The site on Csm2, a CRISPR system Cms protein from Bergeyella zoohelcum, mixes two kinds of chemistry. A largely helical surface exposes methionine, proline, alanine and tyrosine, which offer nonpolar contact, among asparagine and basic side chains that need water or polar partners. A binder has to cover the first group while accommodating the second.

Target sequence: MSNYNAQKRENFPKGNNAGKSKHNSPKIDFKETYFKTTYQYLNNINEENIELDMIFNAISKFVEIECKSITTTQLRNIYAKIVDCDTVKSLKMLRPNLAYIAAKQKNAKDVVMFLDQLIQDVKDDPKQDVEDNKHLISFKKVMEAIVAYHKFHHNTK

Starting binder, a 63-residue miniprotein: SEREREREEIFLFLMSEVKDEEDLRIVVDILKEFGFTDDEIREYLRRFGKEFGVDLEAYDRVQ

The structures and binding outcomes described here all come from computer models, and none is measured. At the start, the binder's first helix runs past the target's Lys89, Met93, Pro96, Asn97 and Tyr100, while its second meets Arg95, Pro96, Ala99, Tyr100 and Lys104. Each trial makes substitutions in the binder and is compared with the working design, the best so far.

## Trial 1: Positions 14 and 33

Leucine 14 to phenylalanine is paired with glutamate 33 to threonine. The leucine rests on the target's Pro96, while the glutamate has no steady partner. The modelled interaction gets much weaker, and no reliable binding arrangement emerges. A ring may be too bulky at position 14, though the two substitutions cannot be separated.

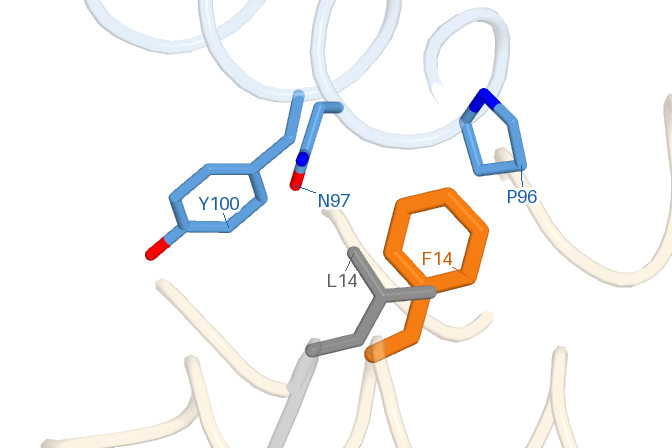
Leucine 14 to phenylalanine near the target's Pro96, Asn97 and Tyr100, with the old side chain gray, the new one orange and target residues blue. Throughout, dashed lines are the polar contacts of just the one model drawn; some don't hold up in repeat predictions, and the text doesn't count them.

## Trial 2: Position 30

Isoleucine 30 to leucine alters a second-helix residue nestled against the target's Pro96, Ala99 and Tyr100. The substitution is predicted to be harmful, and the binder's placement becomes uncertain. Since these side chains are isomers, shape probably matters: leucine branches farther from the backbone.

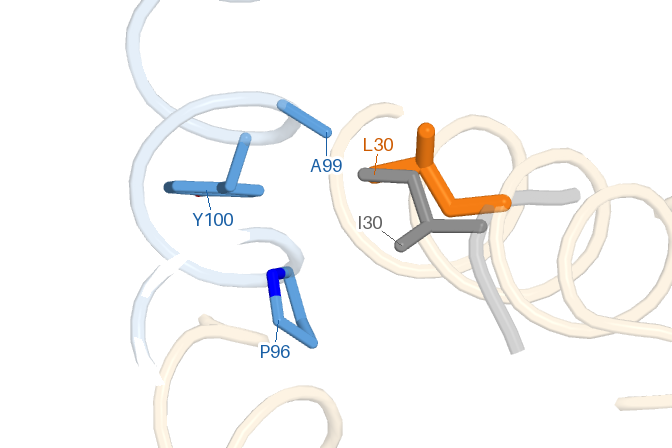
Isoleucine 30 to leucine beside the target's Pro96, Ala99 and Tyr100.

## Trial 3: Positions 2, 30 and 34

This trial combines glutamate 2 to aspartate, isoleucine 30 to valine and phenylalanine 34 to serine. On the target, the glutamate pairs with Lys89, the isoleucine meets Pro96, Ala99 and Tyr100, and the ring covers Arg95 and Pro96. The modelled interaction weakens, leaving no dependable structure. All three side chains shrink, but serine gives up the most nonpolar surface and is a plausible cause.

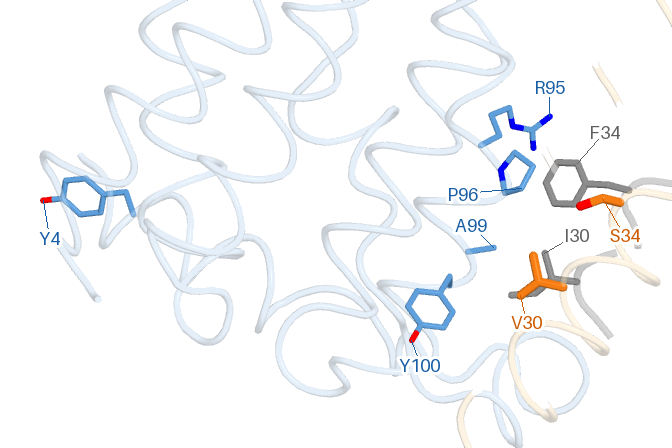
Isoleucine 30 to valine and phenylalanine 34 to serine, with the target's Tyr4, Arg95, Pro96, Ala99 and Tyr100.

## Trial 4: Position 23

Aspartate 23 to serine replaces the second-helix residue that forms a salt bridge with the target's Lys104. Alone, it is predicted to be very harmful, and the binder finds no settled position. Serine is shorter and uncharged, suggesting that the carboxylate anchors this end of the interface.

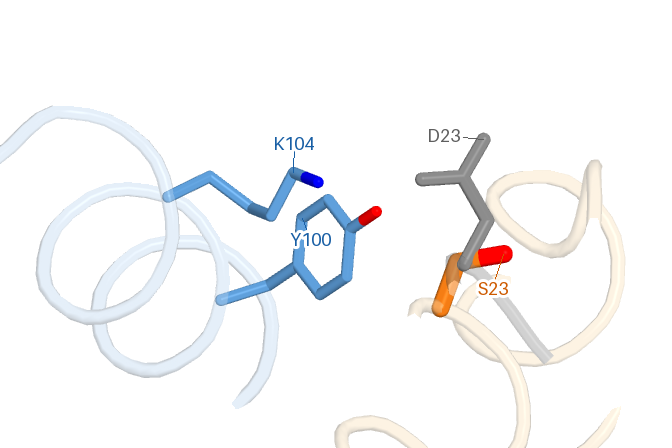
Aspartate 23 to serine near the target's Tyr100 and Lys104.

## Trial 5: Positions 6 and 13

Glutamate 6 to aspartate accompanies phenylalanine 13 to glutamine, both in the first helix. The glutamate pairs with the target's Lys89 and touches Met93, and the ring lies against Asn97. The modelled interaction gets stronger, and this becomes the working design. The binder's Asp6 keeps the same partners, while its Gln13 hydrogen-bonds to Asn97. Matching amide with amide probably helps, although the shorter acid may contribute.

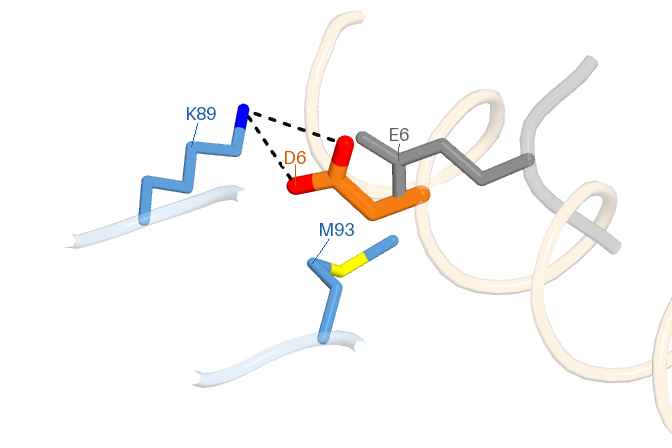
Glutamate 6 to aspartate with the target's Lys89 and Met93.

## Trial 6: Positions 10 and 17

The substitutions are isoleucine 10 to phenylalanine and glutamate 17 to glutamine. The isoleucine sits on the target's Met93 and Pro96, and the glutamate lies against Tyr100, with a hydrogen bond involving the backbone. Together they are predicted to be very harmful. With no trustworthy complex to inspect, crowding at position 10 and lost charge at 17 both remain possible causes.

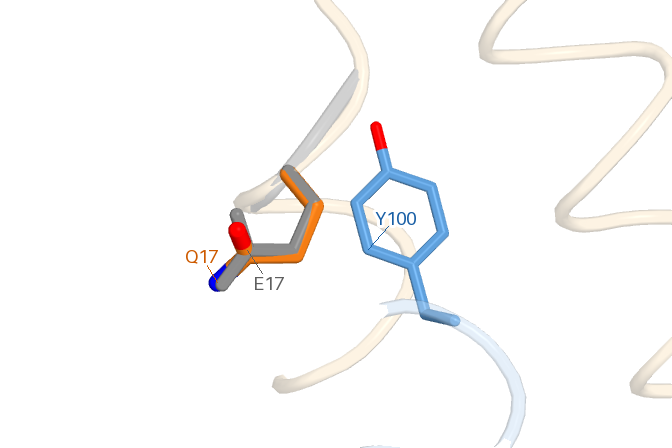
Glutamate 17 to glutamine beside the target's Tyr100, with the variant overlaid on the earlier design's pose.

## Trial 7: Positions 9, 26 and 34

Glutamate 9 to lysine joins isoleucine 26 to valine and phenylalanine 34 to threonine. The old residues touch the target at Met93, at Tyr100 and Lys104, and at Arg95 and Pro96, respectively. The modelled interaction is far weaker. The binder shifts, and although its Lys9 and Val26 keep their partners, Thr34 only grazes Pro96. Losing the ring may be costly, as may adding positive charge near a basic surface.

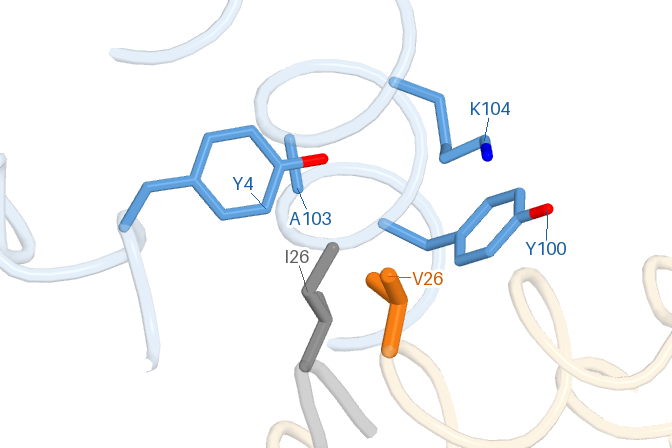
Isoleucine 26 to valine with the target's Tyr4, Tyr100, Ala103 and Lys104.

## Trial 8: Positions 10, 33 and 34

Here isoleucine 10 to valine comes with glutamate 33 to phenylalanine and phenylalanine 34 to isoleucine. Position 10 contacts the target's Met93 and Pro96, position 34 contacts Arg95 and Pro96, and position 33 has no regular partner. The combination is predicted to do great harm, and no convincing complex forms. Trimming side chains on both helices may leave Pro96 poorly covered.

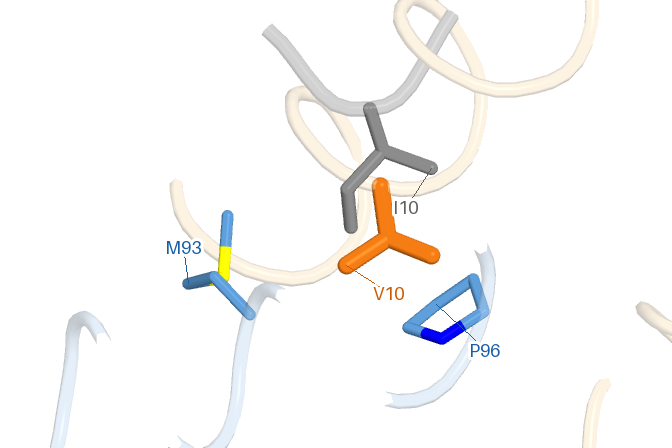
Isoleucine 10 to valine against the target's Met93 and Pro96.

## Trial 9: Position 30

Isoleucine 30 to valine, now alone, removes one carbon from the side chain facing the target's Pro96, Ala99 and Tyr100. It is predicted to be helpful and enters the working design. Valine keeps these partners while the binder shifts. It preserves the branch near the backbone that leucine lacks, and its smaller size may let the helix settle better. Trial 3's loss therefore probably came from its other substitutions.

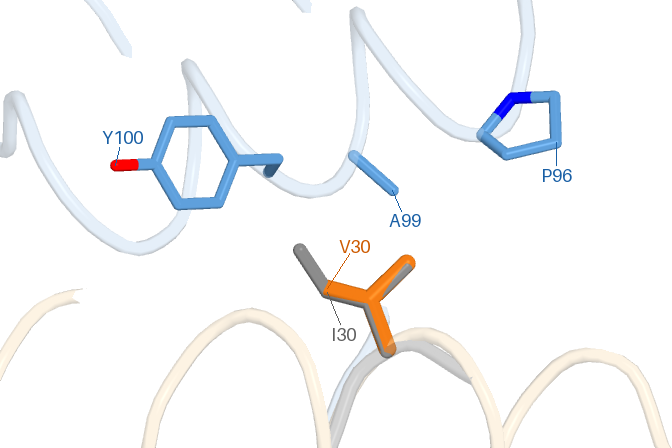
Isoleucine 30 to valine at the target's Pro96, Ala99 and Tyr100, with the old binder overlaid on the new pose.

## Trial 10: Positions 9, 36 and 48

Glutamate 9 to glutamine is made with phenylalanine 36 to leucine, in a loop, and phenylalanine 48 to tyrosine, in the third helix. Only the glutamate steadily touches the target, at Met93. The modelled interaction strengthens, and all three are carried forward. The binder's Gln9 stays on Met93, its Leu36 and Tyr48 make no steady target contact, and its Gln13 gains a hydrogen bond to the Met93 backbone. A subtle reseating may be responsible, but no single substitution can be credited.

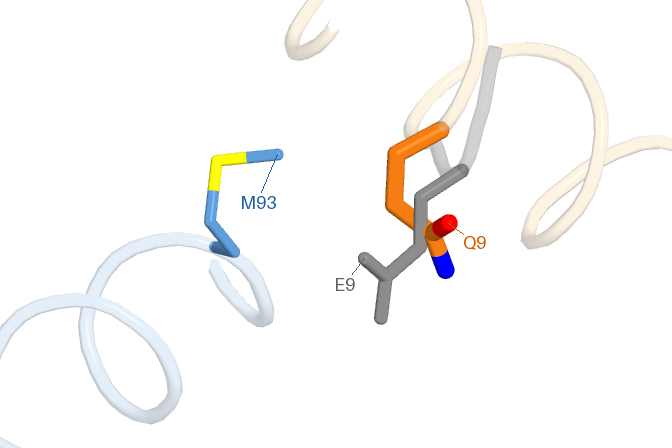
Glutamate 9 to glutamine beside the target's Met93.

## Trial 11: Position 2

Glutamate 2 to glutamine neutralizes a residue that forms a salt bridge with the target's Lys89. The substitution is predicted to be harmless but brings no gain, so it is not kept. Glutamine hardly reaches the lysine. The bridge may be dispensable because the binder's Asp6 also pairs with Lys89.

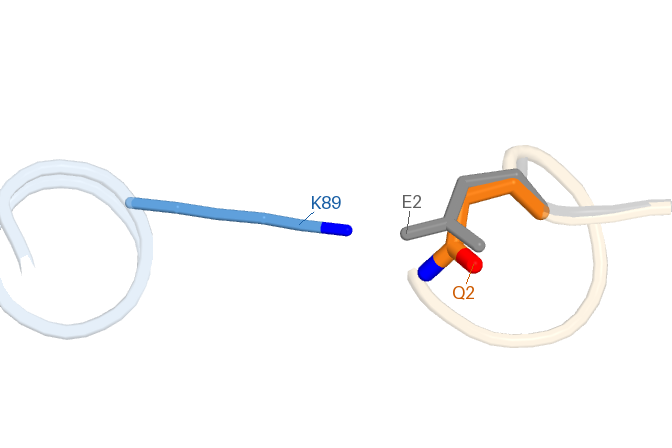
Glutamate 2 to glutamine near the target's Lys89, with the old binder overlaid on the new pose.

## Trial 12: Positions 23, 26 and 34

Aspartate 23 to leucine, isoleucine 26 to methionine and phenylalanine 34 to tyrosine all alter the second helix. The aspartate now bonds to the target's Tyr100 as well as Lys104, the isoleucine leans on both, and the ring touches Pro13, Arg95, Pro96 and Ala99. The modelled interaction weakens sharply, with no reliable placement. Given trial 4, removing the carboxylate could be enough to explain this.

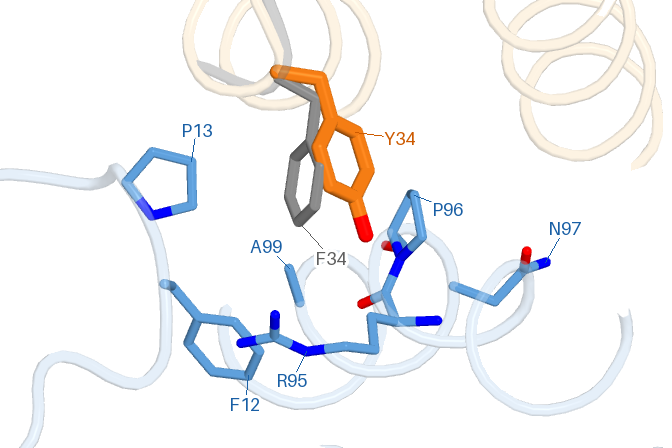
Phenylalanine 34 to tyrosine among the target's Phe12, Pro13, Arg95, Pro96, Asn97 and Ala99, with the variant overlaid on the earlier design's pose.

## Trial 13: Positions 26, 30 and 34

Isoleucine 26 to leucine and valine 30 to leucine accompany phenylalanine 34 to tyrosine. The old side chains line the target from Lys104 and Tyr100 through Ala99 and Pro96 to Arg95 and Pro13. The set is predicted to be very harmful. The binder's Leu26 keeps its partners, but Leu30 loses Pro96 and Tyr34 retains only that proline. At the target's Asn97, the binder's Glu17 gains a hydrogen bond and its Leu14 loses contact. As in trial 2, leucine seems to fit position 30 poorly, and the added hydroxyl may also interfere.

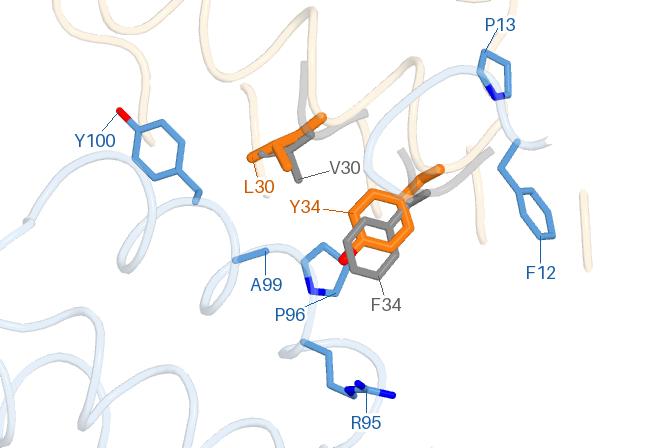
Phenylalanine 34 to tyrosine and valine 30 to leucine, with the target's Phe12, Pro13, Arg95, Pro96, Ala99 and Tyr100.

## Trial 14: Positions 23, 30 and 34

Aspartate 23 to threonine is combined with valine 30 to glutamine and phenylalanine 34 to tryptophan. The aspartate bonds to the target's Tyr100 and Lys104, while the other two share Pro96 and Ala99. A much weaker modelled interaction results. The binder's Thr23 merely touches Lys104, Gln30 leaves Pro96, and Trp34 contacts only Arg95 and Pro96. The lost salt bridge and an amide in a nonpolar spot are both likely costs.

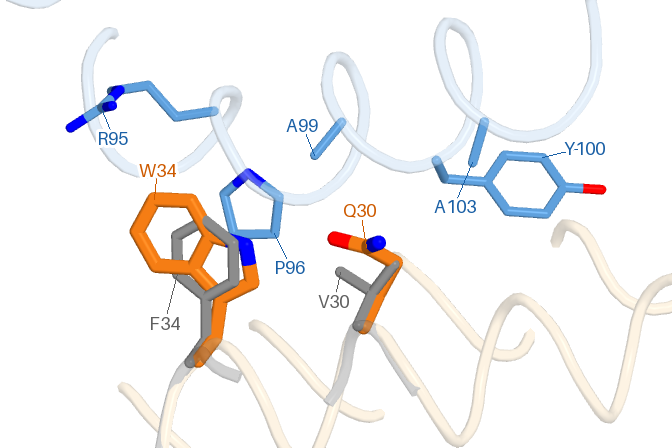
Phenylalanine 34 to tryptophan and valine 30 to glutamine near the target's Arg95, Pro96, Ala99, Tyr100 and Ala103, with the old binder overlaid on the new pose.

## Trial 15: Positions 17, 23 and 34

This trial makes glutamate 17 to methionine, aspartate 23 to glutamate and phenylalanine 34 to tryptophan. The glutamate now pairs with the target's Lys81 and rests on Tyr100, the aspartate links Tyr100 and Lys104, and the ring spans Pro13, Arg95, Pro96 and Ala99. The predicted harm is large. The binder's Met17 keeps only Tyr100, and Trp34 loses Pro13 and Ala99. Its Glu23 still pairs with Lys104 but no longer bonds to Tyr100, hinting that the acid's length matters too.

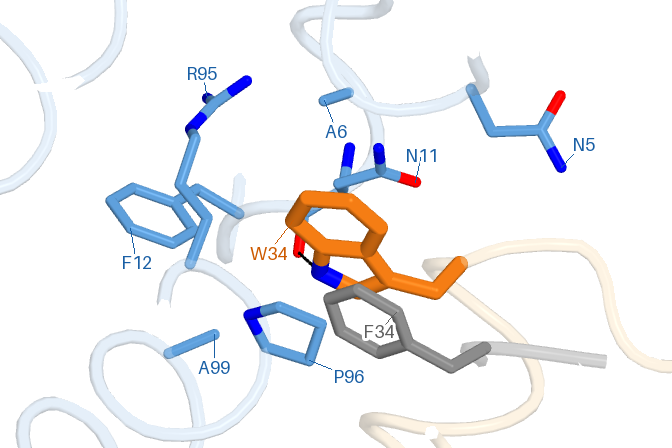
Phenylalanine 34 to tryptophan with the target's Asn5, Ala6, Asn11, Phe12, Arg95, Pro96 and Ala99.

## Trial 16: Positions 2 and 50

Glutamate 2 to glutamine returns with lysine 50 to serine. The glutamate pairs with the target's Lys89, and the lysine, in the third helix, has no steady target contact. The modelled interaction is essentially unchanged, and neither is adopted. The binder's Gln2 again just brushes Lys89 and Ser50 finds no partner, so both positions appear peripheral.

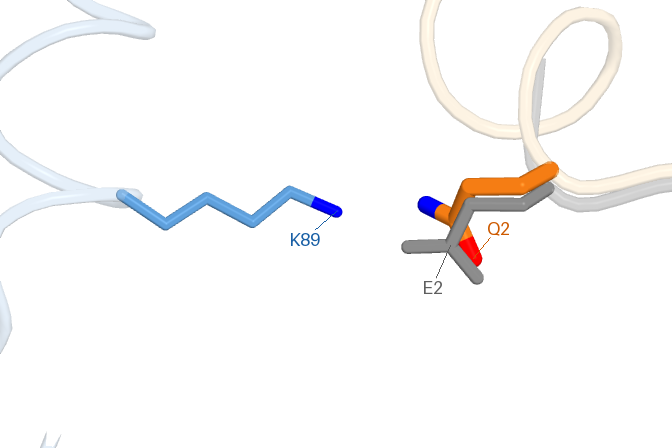
Glutamate 2 to glutamine beside the target's Lys89, with the old binder overlaid on the new pose.

## Trial 17: Positions 17, 33 and 34

Glutamate 17 to leucine joins glutamate 33 to glutamine and phenylalanine 34 to tryptophan. Position 17 meets the target's Lys81 and Tyr100, position 33 skims the loop from Pro13 to Gly15, and position 34 covers Pro13, Arg95, Pro96 and Ala99. The set is predicted to be harmless, and the working design stands. The binder's Leu17 keeps Tyr100 without the salt bridge, Gln33 grazes Phe12, Pro13 and Ala99, and Trp34 holds Arg95, Pro96 and Ala99. Tryptophan can apparently fit, which points toward the other substitutions in trials 14 and 15.

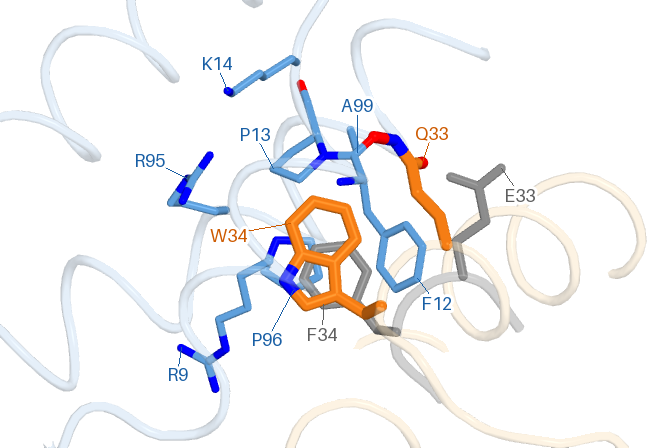
Phenylalanine 34 to tryptophan and glutamate 33 to glutamine, with the target's Arg9, Phe12, Pro13, Lys14, Arg95, Pro96 and Ala99.

## Trial 18: Positions 6, 13 and 17

Aspartate 6 to glutamate comes with glutamine 13 to tryptophan and glutamate 17 to glutamine. On the target, the acids pair with Lys89 and Lys81 and touch Met93 and Tyr100, while the amide bonds to Asn97 and the Met93 backbone. The modelled interaction gets far weaker. The binder moves, both salt bridges disappear, and its Trp13 simply rests on Asn97. Its Gln17 gains a backbone hydrogen bond with Tyr100 and Leu14 trades Asn97 for Tyr100, but Gln9 leaves Met93 and Asp23 loses its bond to Tyr100. A bulky ring plausibly disrupts this polar network.

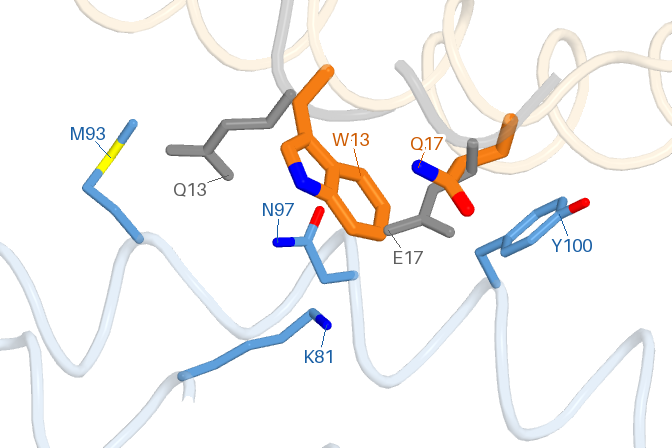
Glutamine 13 to tryptophan and glutamate 17 to glutamine, with the target's Lys81, Met93, Asn97 and Tyr100.

## Trial 19: Positions 6 and 17

Aspartate 6 to tryptophan and glutamate 17 to glutamine replace the acids that pair with the target's Lys89 and Lys81. They are predicted to be very harmful. The new side chains still touch Met93 and Tyr100, respectively, but both salt bridges vanish, as do the hydrogen bonds from the binder's Gln13 and Asp23. Since trial 17 tolerates losing the Lys81 bridge, position 6 is a likely source, though glutamine 17 is never tested alone.

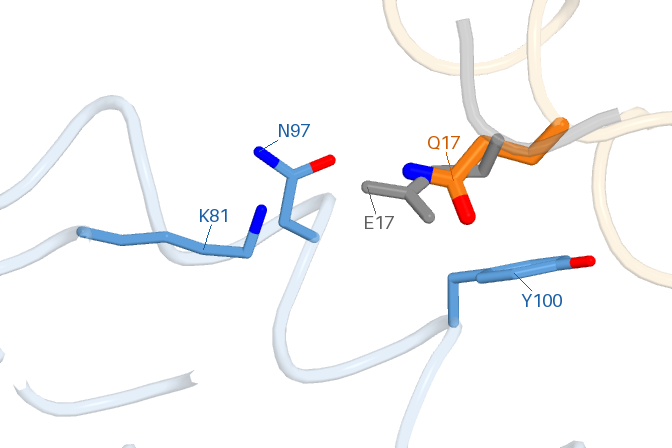
Glutamate 17 to glutamine near the target's Lys81, Asn97 and Tyr100.

## What the target asks of a binder

The best design overall comes from trial 10. It carries Asp6, Gln9, Gln13, Val30, Leu36 and Tyr48, and its modelled interaction is much stronger than the starting one, with a confidently predicted interface.

Final sequence: SERERDREQIFLQLMSEVKDEEDLRIVVDVLKEFGLTDDEIREYLRRYGKEFGVDLEAYDRVQ

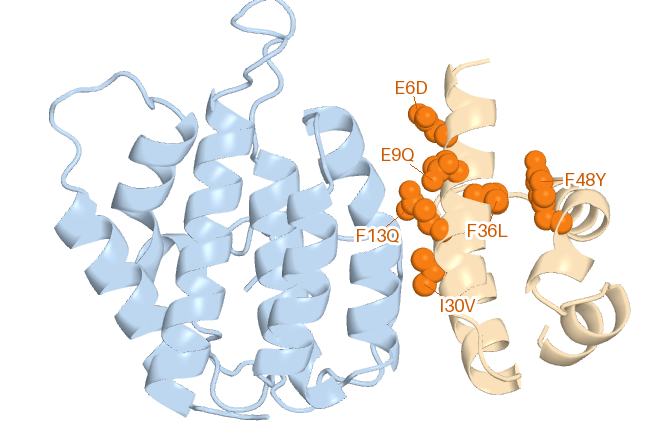
The final complex, with the target pale blue, the binder pale orange and side chains that differ from the start shown as orange spheres.

The predictions favor a closely fitted nonpolar center. The binder's Ile10 and Leu14 cover the target's Pro96 from one helix, and Val30 and Phe34 cover it from the other, while Ile26 and Val27 rest on the target's Tyr100. Position 30 does best with a small side chain branched near the backbone. Position 34 appears to need an aromatic ring, either phenylalanine or, in one combination, tryptophan.

Around that center, the models favor specific polar partners: aspartate at binder position 23 for the target's Lys104 and Tyr100, glutamine at 13 for Asn97 and the Met93 backbone, and aspartate at 6 for Lys89. The charge at position 2 is dispensable, and that at 17 can be given up in at least one setting.

The clearest things to avoid, by these predictions, are leucine at position 30 and loss of the carboxylate at 23. Small side chains or tyrosine at 34, glutamine at 17 and bulky rings at 6, 10, 13 or 14 also look unfavorable, though that evidence comes only from combined substitutions.